# Nanobody Replacements Against Metallo-beta-lactamase Domain-Containing Protein 1

Target, metallo-beta-lactamase domain-containing protein 1: MAEVKVLIEGVHEEKGNKKLKASSTITLIKSDKNIIVDTGSFSDGQKIIDALAKDYLKPEDIDIVVLTHLHIDHTRNTNIFSNAVLYVKHSNSGAKWNISDTTVEAAEFDNLQIAKDVKTILTPGHFPFHISVVVNTQKGVVVIAGDAISKKDALGNIPRFQWNNEEYLRSQKKILDIADYIIPGHGKMFKVEK
Starting binder, a nanobody numbered sequentially along the chain: EVQLVESGGGLVQPGGSLRLSCAASGRTIRTYRMGWFRQAPGQEREFVALIGPKGRSTDYSDSAKGRFTISRDNAKNTVYLQMNSLKPEDTGVYFCAALGFFDTGSHYWGQGTQVTVSS

Structure prediction before any mutation:
């Protein structure tokens, strides 16, 4: 079974006067491949490097980077993963980018297995081209939701900044139907109450 | 699930050498930190050596530094401990471990192999 942890807990804090501090949760998956899901905001680069080193990893040891969507606070450190293939849906089709040489091929992310015990699913609503990552672990199914579930208290509410509210609620239900645990777009892992 | 089987232990005179092997099955170890630990009779299991998933980074206990070398061959799904200049204090059961995340992970243990250093 794969293992998953929050490498860097994301933040989403209103600072008043129309200011917001935002960075995504950054998640590390261990399976037959080392996988990062989302890459945080501008200031997170050294934090990522330092956190990986505790597991005896460097950014160049990461095999796959998945971006849940293309908002700035999820994407800013992707380039440090120099040997990774980037999985991202940036249009009606998805893409796999070899970061080292910037080559690209088309991909479909609906239930795509990307590593042992790890797959992508489509979760539009917050963003039109949004994906989540499903991880089978010994303790249950963990879904790395991205901003399909931005934080625990977003369940049952519609936060601002949704592309489509109906799609958002549908994607959230899709996640809740399969997850034992959720890693939200900005926060710690939490258990789904049944 | 990772299953680990140690081999290469035995009886050796002080100053001698042994090479321990840890064969892994059920899952590739290429993403795991791997370690060697030992337990002498009546004592707690103690850290000996650690190697990162890619084999670049290693750590050793103070008693192992300069005498022991941990290595790995991910293609063979195997980890090694080269033990040189062995001392009676090195006597014990040597365990291989596949280590989860440093702060939240589960660990997988082998059954151990006996190393005895005596004249």
């Amino acid at each position: 079974m794969a293992e998953v942890k929050v490498l860097i807990e994301g933040v989403h804090e209103e600072k008043g006067n129309k200011k917001l501090k935002a960075s995504s949760t950054i998640t590390l998956i261990k399976s037959d491949k080392n996988i990062i899901v989302d890459t945080g905001s501008f200031s997170d680069g050294q934090k990522i490097i330092d956190a990986l080193a505790k597991d005896y990893l460097k950014p160049e040891d990461i095999d796959i980077v998945v971006l849940t969507h293309l908002h700035i606070d999820h994407t800013r450190n992707t380039n440090i993963f120099s040997n990774a293939v980037l999985y991202v849906k940036h249009s009606n089709s998805g893409a796999k980018w070899n970061i080292s040489d910037t080559t690209v091929e088309a991909a479909e992310f609906d239930n795509l297995q990307i590593a042992k015990d790890v797959k992508t699913i489509l979760t539009p609503g917050h963003f039109p081209f949004h994906i989540s990552v499903v991880v089978n672990t010994q303790k249950g199914v963990v879904v790395i939701a991205g901003d399909a579930i931005s934080k625990k208290d977003a369940l049952g509410n519609i936060p601002r900044f949704q592309w489509n509210n109906e799609e958002y609620l549908r994607s959230q239900k899709k996640i809740l139907d399969i997850a034992d645990y959720i890693i939200p777009g900005h926060g710690k892992m939490f258990k789904v109450e049944k | 699930e990772v299953q680990l089987v140690e081999s290469g232990g035995g009886l050796v005179q002080p100053g001698g050498s042994l090479r321990l092997s840890c064969a892994a099955s059920g899952r590739t170890i290429r993403t795991y930190r791997m370690g060697w630990f030992r337990q002498a009779p009546g004592q707690e299991r103690e850290f000996v050596a650690l190697i990162g998933p890619k084999g670049r980074s290693t750590d050793y206990s103070d008693s192992a530094k300069g005498r022991f070398t941990i290595s790995r061959d991910n293609a063979k799904n195997t980890v090694y401990l080269q033990m040189n200049s062995l001392k009676p204090e090195d006597t014990g059961v040597y365990f291989c471990a596949a280590l989860g995340f440093f702060d939240t992970g589960s660990h997988y243990w082998g059954q151990g192999t006996q190393v005895t250093v005596s004249s």

Every structure and every effect reported here was computed by a prediction model, not measured, so whether any of these designs really binds is unknown.

1. The first step was Gly26Gln, at the start of the binder's first binding loop, CDR1. Gly26 sat at the edge of the interface, only just within reach of the target's Lys116. Predicted affinity for the target: worsened. The parent sequence stayed as it was. With Gln26 the model could not settle on a reliable placement, so there were no new contacts to read. One possible reason is that a long polar side chain fitted poorly where there had been none.

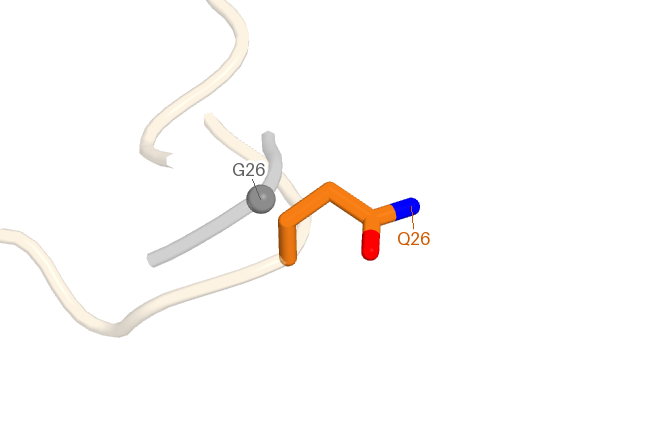
Gly26Gln close up, with the old side chain in gray and the new one in orange; target residues would be blue, but none is close enough to be drawn. These views use one predicted model apiece and draw its polar contacts as dashes; the text counts only contacts that most of the models share.

2. Next came Phe101Tyr, in the third loop, CDR3. Phe101 lay against a broad patch of the target: Glu3, Val4, Lys5, Leu28 and Lys30. The modelled outcome was a binder likely far looser than the parent sequence, which was kept. No dependable pose came back for Tyr101. The two side chains differ only by a hydroxyl group, so the likely reason is that this added polar group was poorly accommodated in the patch.

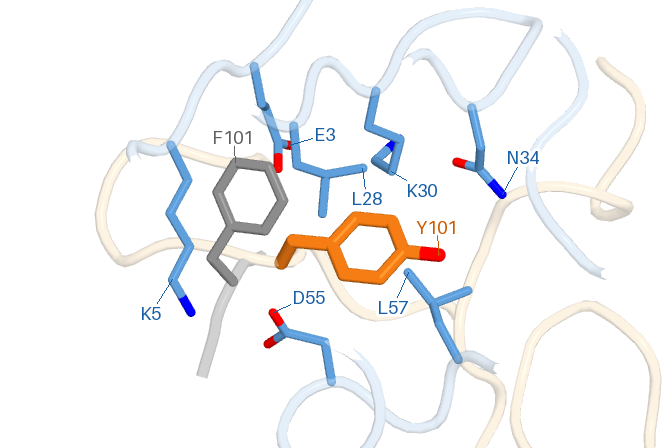
Phe101Tyr close up, with the target's Glu3, Lys5, Leu28, Lys30, Asn34, Asp55 and Leu57.

3. The third step was Thr31His, in CDR1. Thr31 was closely engaged: its backbone hydrogen-bonded to the target's Lys30, its side chain hydrogen-bonded to the backbone of Ser31, and it packed against Lys30, Asp32, Lys33 and Asn34. Under Thr31His, predicted binding to the target was much worse, and the parent sequence did not change. The model gave His31 no trustworthy position. Histidine is considerably bulkier than threonine, and probably did not fit such a closely contacted spot.

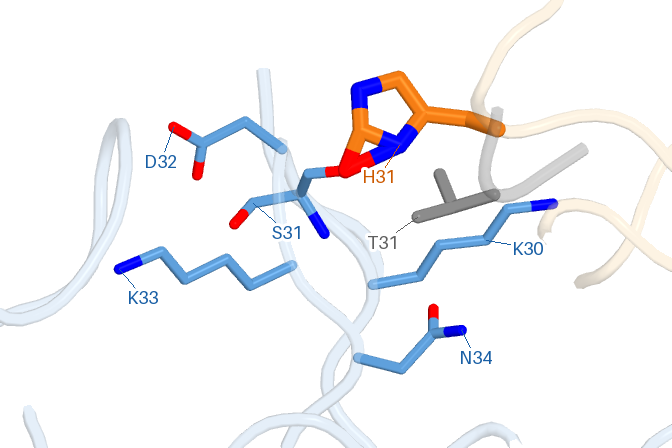
Thr31His close up, with the target's Lys30, Ser31, Asp32, Lys33 and Asn34.

4. Arg56Trp followed, in the second loop, CDR2. Arg56 formed a salt bridge with the target's Asp61 and packed along Lys58, although that put two positive charges near each other. Binding of this binder to the target, given Arg56Trp, was predicted to drop, and the parent sequence carried on unchanged. The model also moved the binder to a different pose, in which Trp56 packed on Leu176 and Asp177 and its backbone hydrogen-bonded to Asp177. Tryptophan has no charge to pair with Asp61, which may be why the original placement was lost.

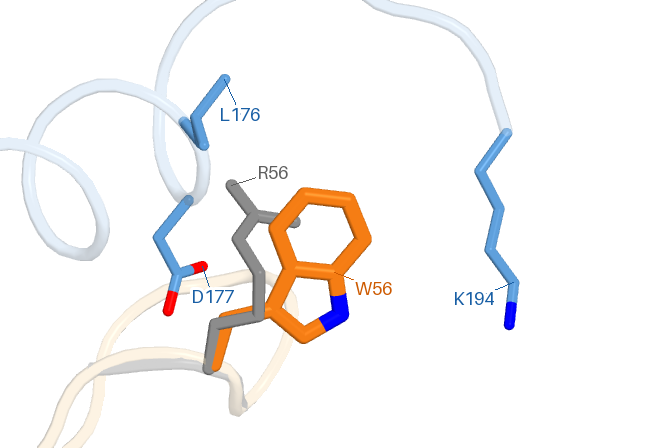
Arg56Trp close up, with the old binder laid onto the new pose and the target's Leu176, Asp177 and Lys194.

5. The fifth step was Asp59Leu, also in CDR2. Asp59 made one notable contact, a hydrogen bond to the target's Tyr56. Introducing Asp59Leu gave a large predicted decline in binding, so the parent sequence stood. No reliable pose was found for Leu59. Leucine's side chain cannot hydrogen-bond, so losing that link to Tyr56 is the likely reason.

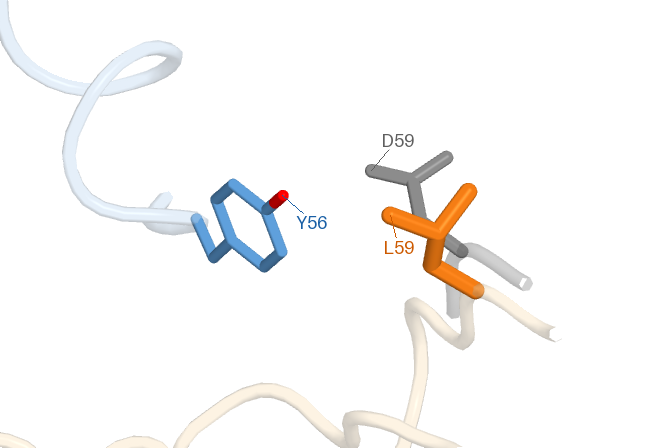
Asp59Leu close up, with the target's Tyr56.

6. Then came Lys54Gly, near the tip of CDR2. Lys54 packed on the target's Asp61. Predicted affinity for the target: improved. Lys54Gly was carried into the parent sequence. Gly54 itself hardly reached Asp61, but the surroundings shifted. Arg56 now also packed on Glu60, and the backbones of Phe101 and Ser106 each hydrogen-bonded to Glu3. Against that, Thr31 lost its backbone bond to Lys30 and Pro53 its packing on Tyr56. Perhaps removing the long side chain let its neighbours settle better.

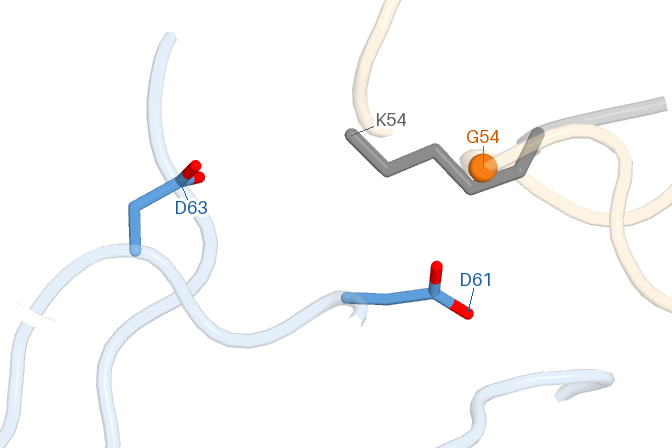
Lys54Gly close up, with the target's Asp61 and Asp63.

7. The seventh replacement was Arg33His, in CDR1. Arg33 packed on the target's Asp55 and Tyr56. The modelled outcome was a binder likely looser than the parent sequence, which was retained. His33 still packed on Tyr56 and hydrogen-bonded to its backbone, and Thr31 regained its backbone bond to Lys30. However, the contact with Asp55 was gone, Arg56 lost both its salt bridge with Asp61 and its packing on Lys58, and Ser57 came away from Tyr56. The loss of the Arg56 salt bridge probably outweighed the gains.

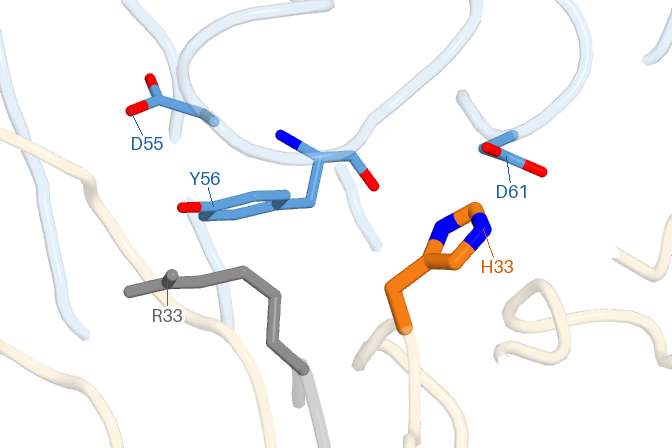
Arg33His close up, with the target's Asp55, Tyr56 and Asp61.

8. Step eight was Phe102Arg, in CDR3. Phe102 held on through its backbone, which hydrogen-bonded to the target's Asp55. Under Phe102Arg, predicted binding to the target was better, and arginine at 102 joined the parent sequence. Oddly, Arg102 showed no lasting contact with the target in this model, so the contacts did not explain the gain. A positive charge close to Asp55 might have helped, but that was only an inference.

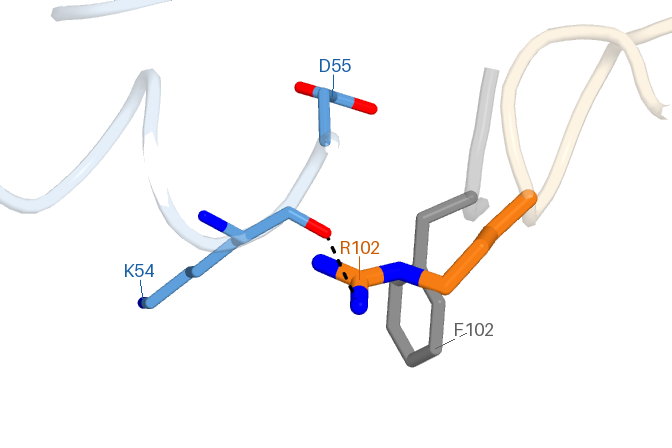
Phe102Arg close up, with the target's Lys54 and Asp55.

9. Two replacements came together here: Arg30His + Arg102Gln. Arg30, in CDR1, formed a salt bridge with the target's Asp63 and a side-chain hydrogen bond to the backbone of Asp32. Arg102, in CDR3, had no lasting contact. Binding of this binder to the target, given the pair, was predicted to drop, and neither change was kept. His30 only grazed Asp32, and Gln102 touched nothing steadily, though Phe101 gained packing on Asp55. The lost salt bridge at position 30 was a plausible cause, but the pair could not be separated.

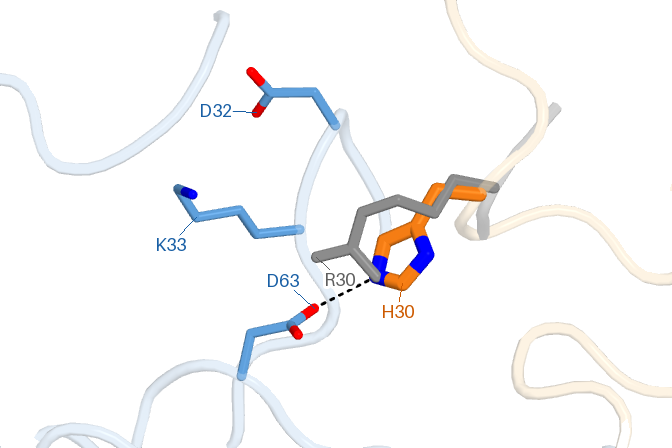
Arg30His close up, with the target's Asp32, Lys33 and Asp63.

10. Gly100Leu was next, in CDR3 beside Phe101. Gly100 came only marginally near the target's Glu3 and Lys30. Introducing Gly100Leu gave a large predicted decline in binding, and the parent sequence remained in place. The model offered no dependable pose for Leu100. A bulkier side chain probably had no room there, next to the well-packed Phe101.

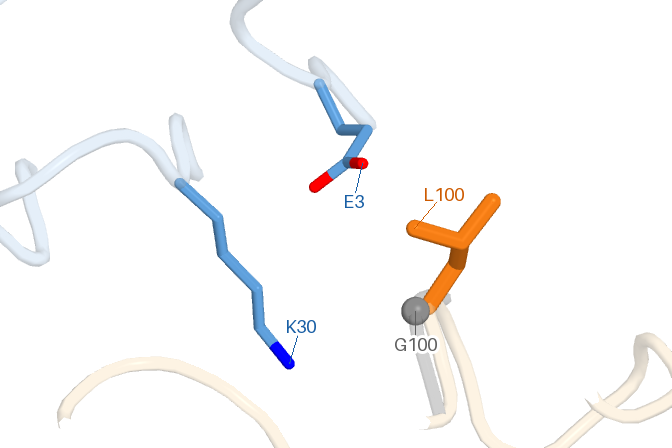
Gly100Leu close up, with the target's Glu3 and Lys30.

11. The eleventh step was Gly52Arg, in CDR2. Gly52 made only slight contact with the target's Tyr56. Predicted affinity for the target: worsened, and by a wide margin. The parent sequence was unaltered. Yet Arg52 looked busy: it packed on Tyr56 and Lys58 and formed a salt bridge with Asp61. It also brought its positive charge close to that of Lys58, while Arg56 lost its packing on Lys58 and Glu60. These exchanges did not clearly account for so large a fall.

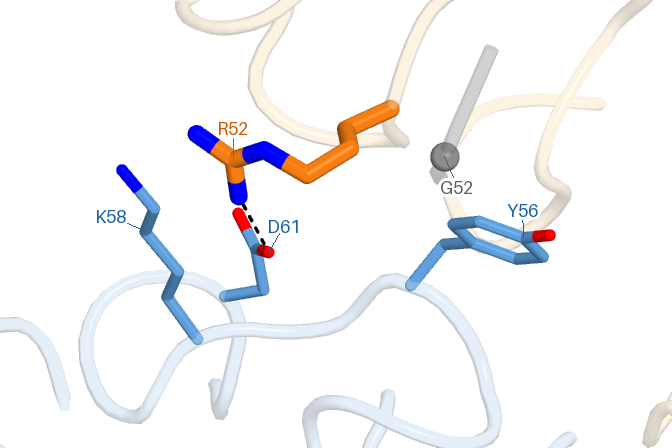
Gly52Arg close up, with the target's Tyr56, Lys58 and Asp61.

12. The same position was tried again with Gly52Thr, starting from the same slight contact with Tyr56. The modelled outcome was a binder likely far looser than the parent sequence, which held its place. Thr52 touched Tyr56 no more than glycine had. Around it, Asp59 lost its hydrogen bond to Tyr56 and Ser57 its packing there, while the backbones of Thr31 and Arg102 gained bonds to Lys30 and Asp55. Since a small side chain fared as badly as a large one, the position may tolerate no side chain at all.

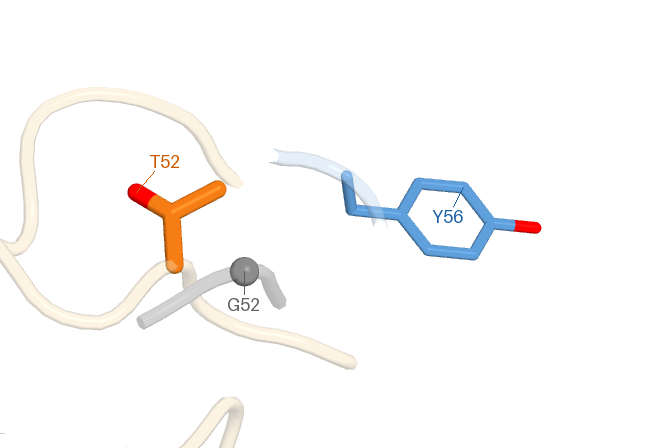
Gly52Thr close up, with the target's Tyr56.

13. Another pair followed: Arg27Tyr + Ser57Lys. Arg27, in CDR1, hydrogen-bonded through its side chain to the backbone of the target's Met1, but sat near the like-charged Lys116. Ser57, in CDR2, packed on Tyr56. Under the pair, predicted binding to the target was better, and both entered the parent sequence. Tyr27 packed on Ser31 and Lys116 and hydrogen-bonded to the backbone of Asp32. Lys57 kept its packing on Tyr56 and hydrogen-bonded to the backbone of Ala53. Relief of the charge clash at Lys116 may have contributed, but the two shares could not be told apart.

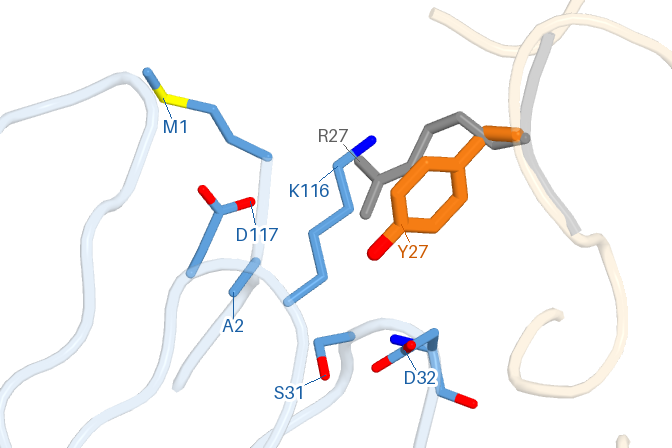
Arg27Tyr close up, with the target's Met1, Ala2, Ser31, Asp32, Lys116 and Asp117.

14. Met34Thr came next, at the end of CDR1. Met34 had no lasting contact with the target. Binding of this binder to the target, given Met34Thr, was predicted to drop sharply, and the parent sequence kept its methionine. Thr34 made no direct contact either, but Tyr27 lost its packing on Ser31 and its bond to the backbone of Asp32. Methionine's larger, hydrophobic side chain may therefore have supported the loop from within the binder.

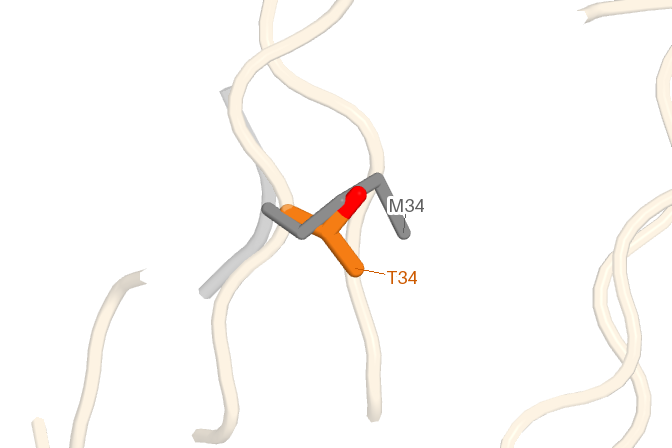
Met34Thr close up, with no target residue close enough to be drawn.

15. The fifteenth step was Tyr32Phe, in CDR1. Tyr32 packed on the target's Lys30 and hydrogen-bonded to it. Introducing Tyr32Phe gave no real shift in predicted binding, so the parent sequence was left alone. Phe32 kept the packing and gave up the hydrogen bond. The aromatic ring probably mattered more here than the hydroxyl group.

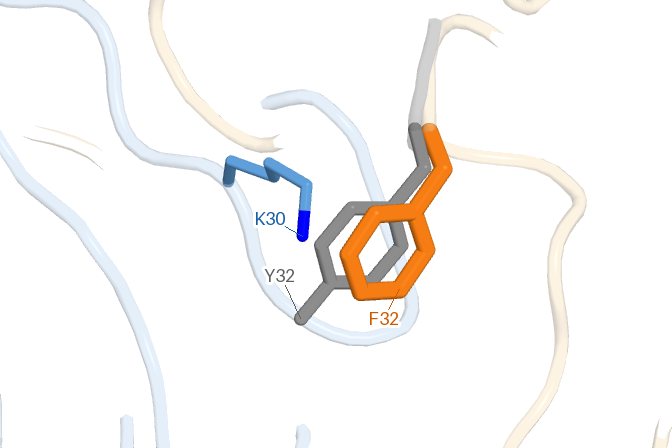
Tyr32Phe close up, with the target's Lys30.

16. Position 57 came up again with Lys57Leu. Lys57 hydrogen-bonded to the backbone of the target's Ala53 and packed on Tyr56. Predicted affinity for the target: improved. Leucine became part of the parent sequence. Leu57 lost the hydrogen bond but packed on Ala53, Tyr56, Leu57 and Lys58 of the target. Nearby, Arg56 again packed on Glu60. The wider hydrophobic contact was the likely reason.

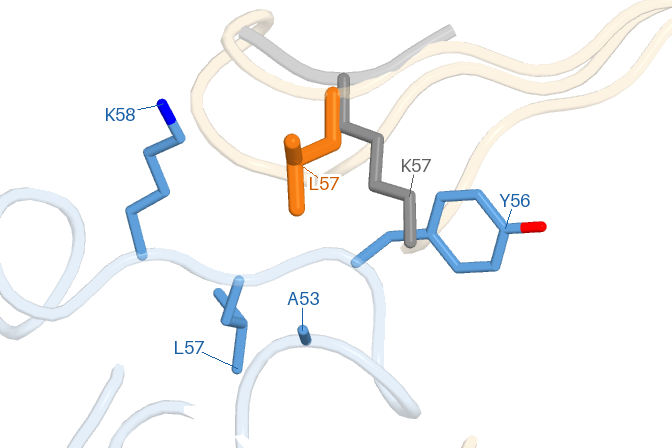
Lys57Leu close up, with the target's Ala53, Tyr56, Leu57 and Lys58.

17. The last step paired Leu57Ser + His107Asp. The binder's Leu57 had the four packing contacts just described, while His107, in CDR3, had no lasting contact. The modelled outcome was a binder likely looser than the parent sequence, which stood. Ser57 packed only on Tyr56, and Asp107 touched nothing steadily. The lost packing at 57 was a plausible cause, though a share from Asp107 could not be excluded.

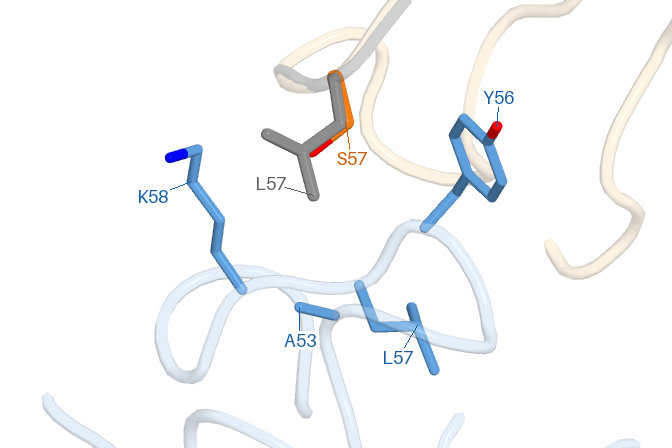
Leu57Ser close up, with the target's Ala53, Tyr56, Leu57 and Lys58.

The overall best was therefore the parent sequence from step sixteen, which carried Arg27Tyr + Lys54Gly + Ser57Leu + Phe102Arg relative to the start. Its binding was predicted to be far better than the starting binder's. In its final model, Arg102 did reach the target, with a salt bridge to Asp55 and a side-chain hydrogen bond to the backbone of Lys54.

Final binder: EVQLVESGGGLVQPGGSLRLSCAASGYTIRTYRMGWFRQAPGQEREFVALIGPGGRLTDYSDSAKGRFTISRDNAKNTVYLQMNSLKPEDTGVYFCAALGFRDTGSHYWGQGTQVTVSS

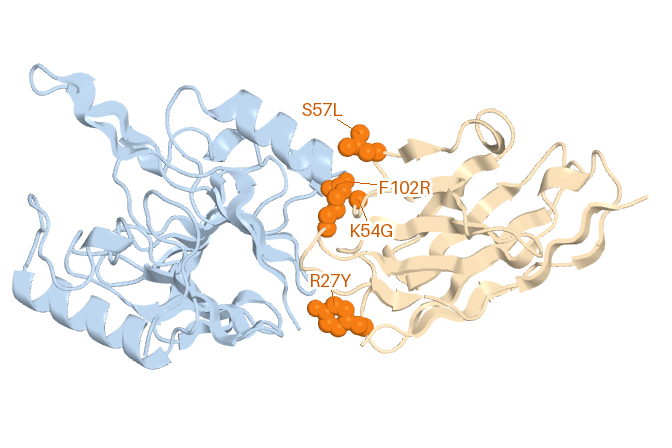
The whole final complex, with the target in pale blue, the binder in pale orange and the side chains that differ from the start as orange spheres.

What did this target want from a binder? The predictions favored an aromatic, purely hydrophobic side chain at 101, against the patch from Glu3 to Lys30, and an aromatic ring at 32, with or without its hydroxyl. They favored compact Thr31 in its crowded spot and Asp59 to hydrogen-bond with Tyr56. Arginine suited 56, facing Asp61, and 33, beside Asp55 and Tyr56. It probably suited 30 as well, near Asp63, though that test came as a pair. At 102, arginine was preferred to phenylalanine. At 57, leucine was preferred to lysine, and probably to serine. Tyrosine at 27 came in with a second change, so its own worth stayed uncertain.

The predictions also warned against filling the glycines at 26, 52 and 100, and they favored glycine over lysine at 54. They counselled against trimming Met34, even though it never touched the target. Finally, more contacts did not guarantee a better prediction: Arg52 gained several and still fared far worse.